Interviewer: We start from a 64-residue minibinder against a DUF3037 domain-containing protein.

Target: MSESYFYEYAVIRLVPRVEREEFLNVGIIMFCKRPCFLKAKHHINTAKLSQFEHELELADIERNLEAFHKICIGGKPGGPMAQEDHVSRFRWLTAERSSSIQTSRPHHGFSTDLEKTLERLFEELVM

Starting binder: NEEELEELSYYLWDKWVYYLDLYRKAKREGKYGSEEDEEYYYRMAQRFDRLYDEVYDELEKYAN

Structure prediction before any mutation:
């Protein structure tokens, strides 16, 4: 039987207009403390996005998602938060509320293949 | 048990986010919060972050 790992995930959300309390699922961030795993994937469905009344430019949205990914990946290019450990980075990314990119609260699960689980969650919840 | 730990995890997450938001608001706006409030919110956020991490470690034991 394969070894099982406890993991968390959150749905990455684009919030087109805060006052409408609407959001579009645009990605998954997935975390495991042991083994060290912190990865995210995103896709912007531009057809669905166009159905919202919003003033966001696609280029600005992509720039914000790139910043999110840089913190997720870690290292100096992502700034001070990206230089923290992966636990801190996940906690910060999933509690951040200052931009059009937000997340759901974390959900929990068990997985024998973290990469495969990430891909399945992405297909099910985003695509 | 696992179910009770999951419920506790959700509660601790909500508390952590609550105090973290208050801390960020106080820090960002300065004049709208006191330094005492900023410190209090930070300490409470740290407390719930630590508790959340402890519950994570307990839930992790149910793997395998």
């Amino acid at each position: 039987m394969s070894e099982s790992y406890f993991y968390e995930y959150a749905v990455i959300r684009l919030v087109p207009r805060v006052e409408r309390e609407e959001f579009l699922n645009v990605g998954i961030i997935m975390f495991c403390k042991r083994p060290c795993f912190l990865k995210a994937k995103h896709h912007i469905n531009t057809a669905k996005l166009s159905q919202f009344e919003h003033e966001l430019e696609l280029a600005d949205i992509e720039r914000n998602l790139e910043a999110f990914h840089k913190i997720c990946i870690g290292g100096k290019p992502g700034g001070p938060m990206a230089q923290e450990d992966h636990v801190s980075r996940f906690r910060w990314l999933t509690a951040e509320r200052s931009s059009s990119i937000q997340t759901s609260r974390p959900h929990h699960g068990f997985s024998t293949d973290l990469e495969k689980t990430l891909e399945r969650l992405f297909e099910e919840l985003v695509m | 048990n696992e179910e009770e730990l999951e419920e506790l995890s959700y509660y601790l997450w909500d508390k952590w986010v609550y105090y973290l938001d208050l801390y960020r608001k106080a820090k960002r706006e300065g004049k709208y919060g006191s330094e005492e409030d900023e410190e209090y919110y930070y300490r409470m956020a740290q407390r719930f972050d630590r508790l959340y991490d402890e519950v994570y470690d307990e839930l992790e034991k149910y793997a395998n």

How does it sit?

Designer: It lays two helices on the target. On the first, W13 and W16 cover the target's R91, T94, A95 and P106. On the second, Y56 rests against target F6, E8, F31 and K33, while D49, D53, D57 and E60 form salt bridges with the target's basic patch of K33, R34 and R91. Every structure and outcome here is computed, not measured.

Interviewer: Are E6K, Y10F, L20D and L59K together likely to make the binder stickier?

Designer: No, likely far less sticky. Binder residue 10 loses touch with target H108, and S9 loses its hydrogen bond there. K59 puts a charge against the target's F6 ring, and D20 another near target A95. Either could be costly, but no replacement is isolated.

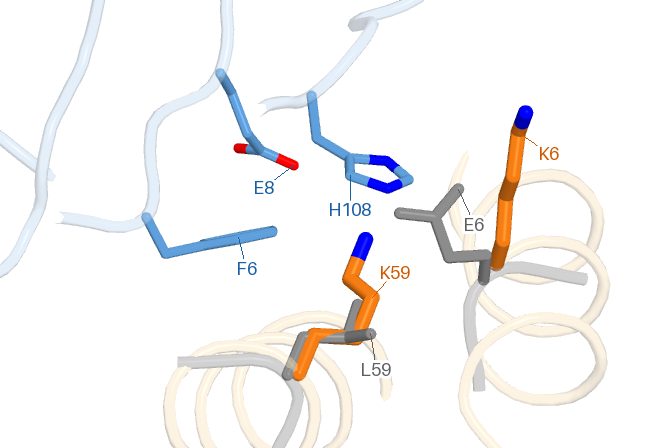
L59K and E6K near target F6, E8 and H108, with old side chains gray, new ones orange and target residues blue. These views use one predicted model apiece and draw its polar contacts as dashes; the text counts only contacts that most of the models share.

Interviewer: Do Y56F and A63F make it a better binder?

Designer: No, it's predicted to be about the same, so we keep the start. F56 gives up hydrogen bonds to the backbone of target F6 and K33 but retains all its packing, suggesting the ring matters more than the hydroxyl. F63 trades target S4 and Y5 for F6.

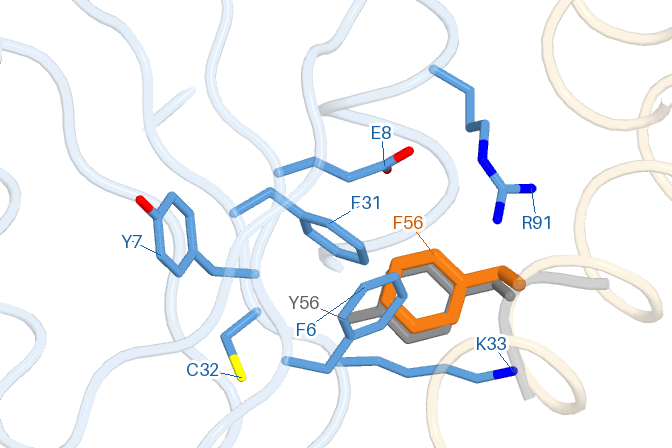
Y56F among target F6, E8, F31 and K33.

Interviewer: Tag the variant with R24L and D49G: better, worse or tie.

Designer: Worse, by prediction. L24 exchanges a salt bridge to target E96 and a hydrogen bond to A95 for contact with W92. G49 drops the salt bridge to target R91 and offers nothing instead. Either loss could be responsible.

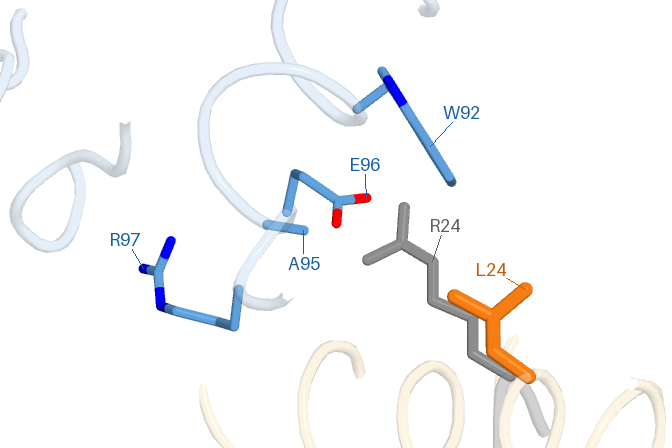
R24L beside target W92, A95 and E96.

Interviewer: With W13F, V17I, D53G and E60G, does it gain or lose affinity?

Designer: It loses predicted affinity. I17 reaches target A95, but F13 lets go of T94. The glycines remove salt bridges to target K33, R34 and R91, and may also loosen the binder's helix.

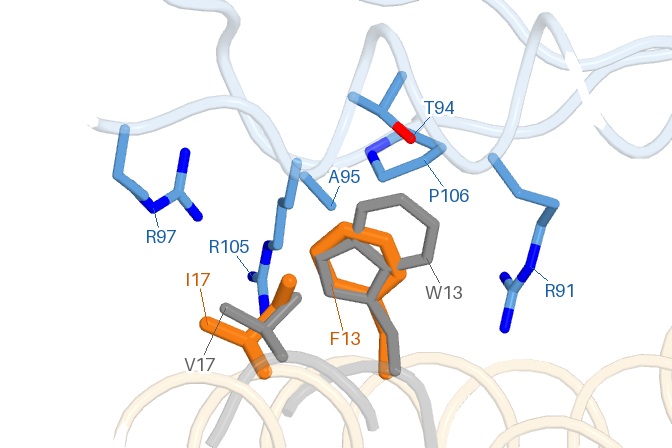
W13F and V17I near target T94, A95, R105 and P106.

Interviewer: Is the variant with D53K and A63V worse than the running best?

Designer: Yes, far worse in the prediction. V63 keeps its contacts and adds target F6. K53 replaces an acid that bridged target K33 and R91 with a positive charge, so repulsion is the likelier explanation.

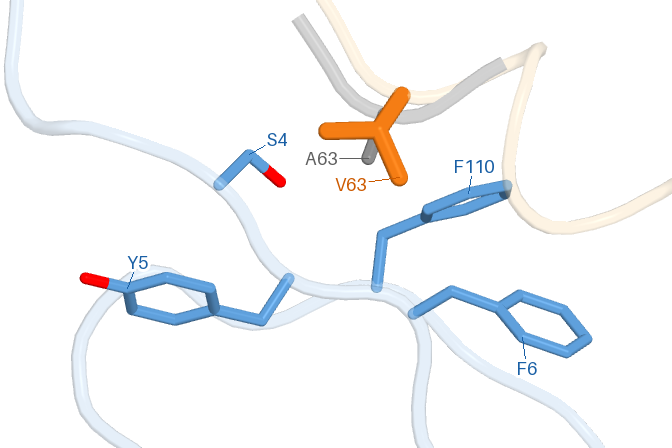
A63V beside target S4, Y5, F6 and F110.

Interviewer: Are D21R and L59H likely to make it stickier?

Designer: No, likely about unchanged, so neither is kept. H59 holds on to target F6 and adds H108. R21 gains contact with target R97 but brings like charges together, so gains and costs may cancel.

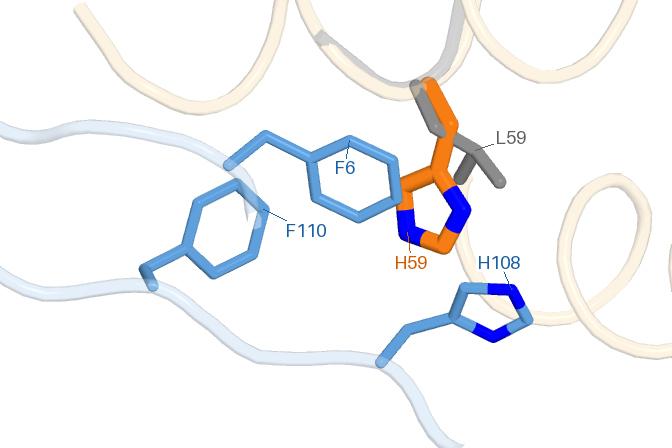
L59H near target F6, H108 and F110.

Interviewer: Do Y10N and D21N make it a better binder?

Designer: Yes, they are predicted to, and this becomes the running best. N10 hydrogen-bonds to target R105, where tyrosine only packed, and the binder's D14 gains a salt bridge to that arginine. Residue 21, previously unengaged, now bonds to the backbone of target A95 and touches R97. Small neutral amides seem to suit these polar partners, though the credit is shared.

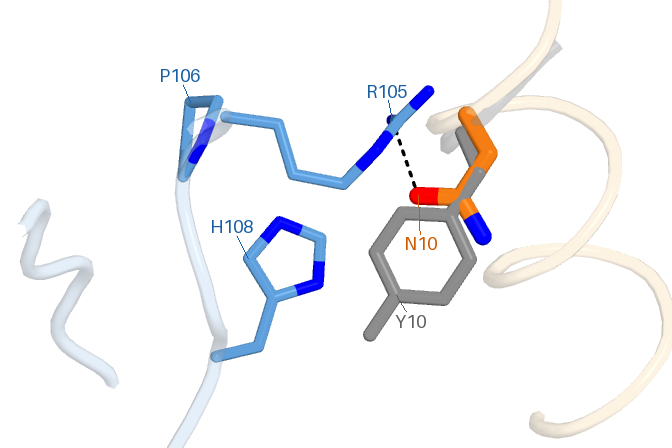
Y10N beside target R105, P106 and H108.

Interviewer: How would you tag L20D with D57E?

Designer: Predicted worse. E57 preserves both salt bridges to target K33 and R34. L20 was resting on target W92, and aspartate abandons that contact, which points to the loss of a hydrophobic side chain.

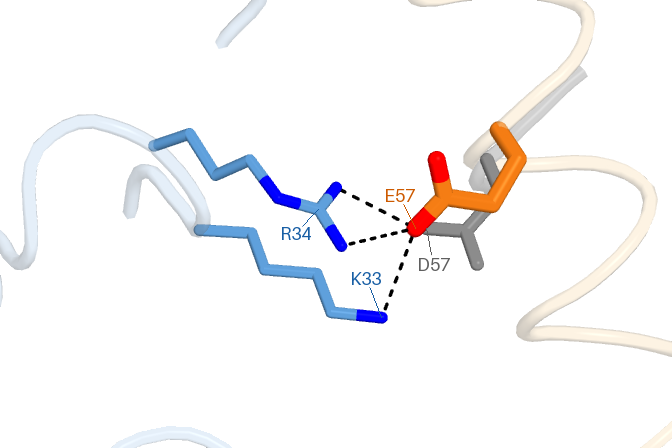
D57E facing target K33 and R34.

Interviewer: Do E6D and N64K gain or lose affinity?

Designer: Neither; predicted affinity is about unchanged, and the running best stands. D6 packs less against target H108 but still hydrogen-bonds to it. K64 bonds to target S4 through its own backbone, which needs no particular side chain.

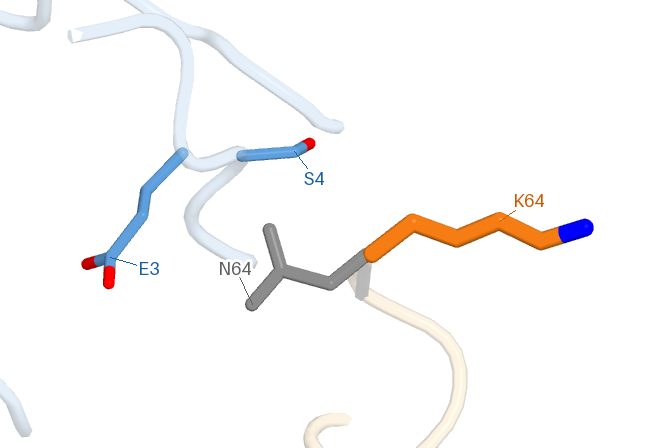
N64K near target E3 and S4.

Interviewer: Is the variant with N10K, R24G, D53A and Y56I worse than the running best?

Designer: Yes, predicted to be far worse. K10 loses the hydrogen bond to target R105, while G24 and A53 lose their salt bridges. I56 still touches target F6 and E8, but no longer F31 or K33. Too much goes at once to single out a cause.

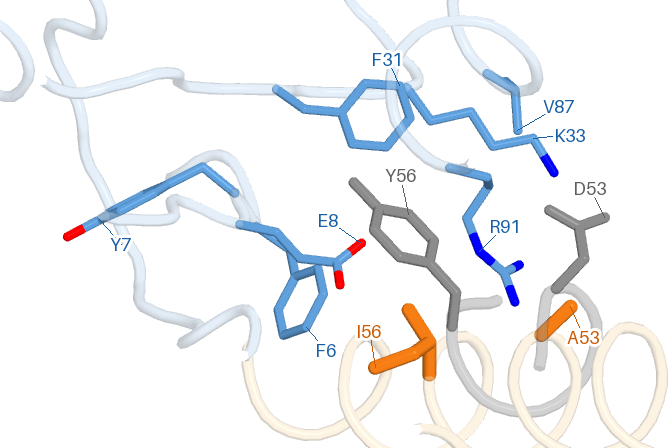
Y56I and D53A near target F6, E8, F31, K33 and R91.

Interviewer: Are D14N and D53P likely to make it stickier?

Designer: No, likely less sticky. N14 drops the salt bridge to target R105, and P53 those to K33 and R91. Proline may also distort the second helix.

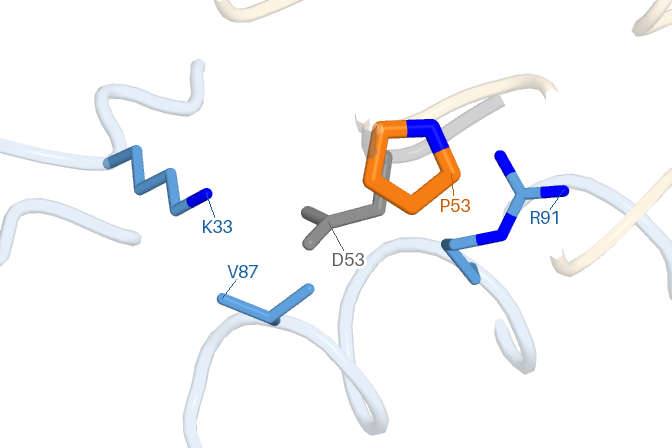
D53P near target K33, V87 and R91.

Interviewer: Do W13H and D49F make a better binder?

Designer: Yes, by prediction, and both carry forward. H13 covers less of the target than tryptophan but hydrogen-bonds to its T94. F49 swaps the salt bridge with target R91 for packing against R91 and S88. An aromatic ring can lie well along arginine, so this may compensate in a way glycine could not, though neither replacement appears alone.

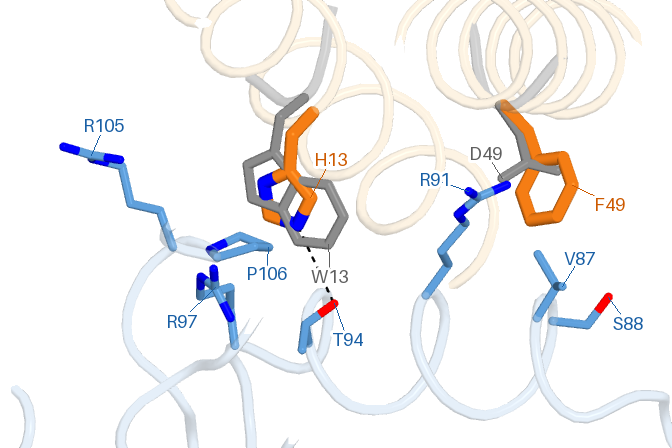
W13H and D49F near target S88, R91, T94 and P106.

Interviewer: What tag goes on V17A, R24L, E35K and E38R together?

Designer: Predicted better, giving a new running best. A17 keeps target A95 but releases R97, and the binder's H13 and L20 now touch A95 too, perhaps settling closer. L24 packs against target E96 instead of forming a salt bridge. K35 and R38 make no lasting target contact, so contacts cannot explain any part they play. R24L also appeared in a losing round, so its effect depends on context or is outweighed by its companions.

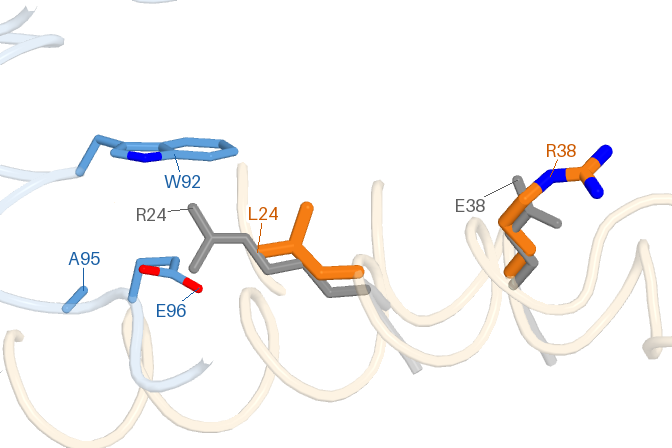
R24L and E38R, with target W92, A95 and E96.

Interviewer: Does affinity rise or fall with S9Y and R28N?

Designer: It is predicted to fall. Y9 trades serine's hydrogen bond to target H108 for one to E8, and the binder's Y52 stops packing against E8, possibly through crowding. R28 only grazed target S98, so N28 gives up little direct contact.

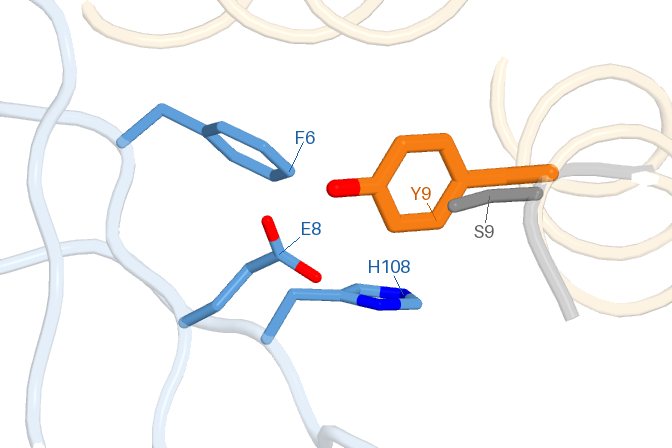
S9Y near target F6, E8 and H108.

Interviewer: Is the variant with E60V and A63M worse than the running best?

Designer: Yes, far worse as modelled. V60 still touches target F6 but loses the salt bridge to R34. M63 shifts from target Y5 to F6, and the binder's E2 and Y62 both leave target F110. Lost charge pairing and a displaced helix end could each contribute.

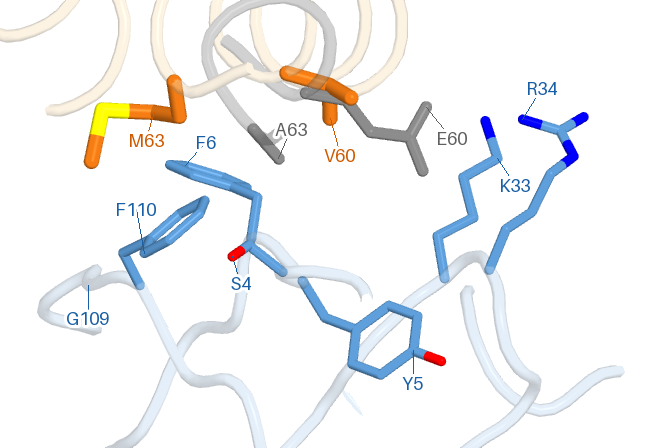
A63M and E60V near target Y5, F6, R34 and F110.

Interviewer: Are E6N, Y52D, Y56G and A63H likely to make it stickier?

Designer: No, likely far less sticky. N6 hydrogen-bonds to target H108, and H63 keeps only F110. D52 and G56 strip away two rings that covered target F6, E8, F31, K33 and R91, and the binder's D53 also loses R91. That emptied surface is the probable cause.

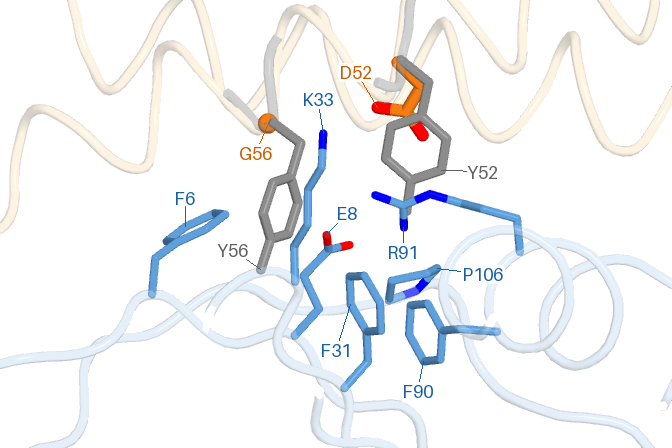
Y56G and Y52D near target F6, E8, F31, K33 and R91.

Interviewer: Which design comes out best overall?

Designer: The one carrying Y10N, W13H, V17A, D21N, R24L, E35K, E38R and D49F. It is predicted to bind far better than the start, with a confidently modelled interface.

Final binder: NEEELEELSNYLHDKWAYYLNLYLKAKREGKYGSKEDREYYYRMAQRFFRLYDEVYDELEKYAN

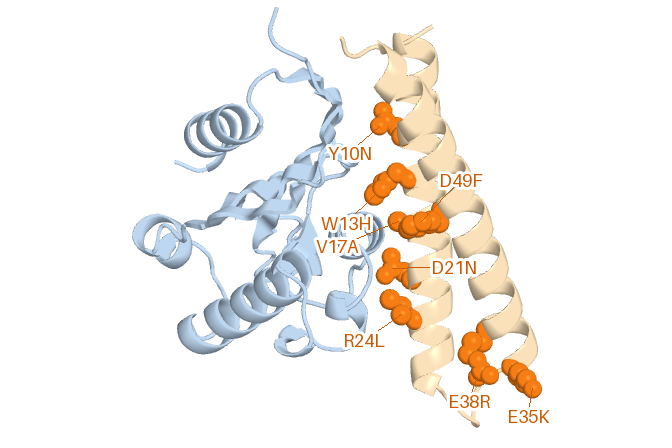
The final complex, with the target pale blue, the binder pale orange and side chains that differ from the start as orange spheres.

Interviewer: What does this target want from a binder?

Designer: On the second helix, the predictions favor aromatic rings at 49, 52 and 56, against target S88, R91, E8, F6 and F31. The hydroxyl at 56 looks dispensable. They also favor acids at 53, 57 and 60, facing target K33, R34 and R91. Every variant replacing D53 or E60 does worse, though always alongside other changes.

On the first helix, they favor serine at 9 for target H108, aspartate at 14 for R105, and asparagine at 21 for the backbone around A95. Asparagine at 10 and histidine at 13 belong to improved designs, while W16, A17 and L20 supply nonpolar cover around target A95 and W92.

They argue against positive charge at 53, aspartate at 20, bulk at 9, losing the rings at 52 and 56, and glycine or proline at helical contact positions. Since the replacements come in groups, each preference remains an inference.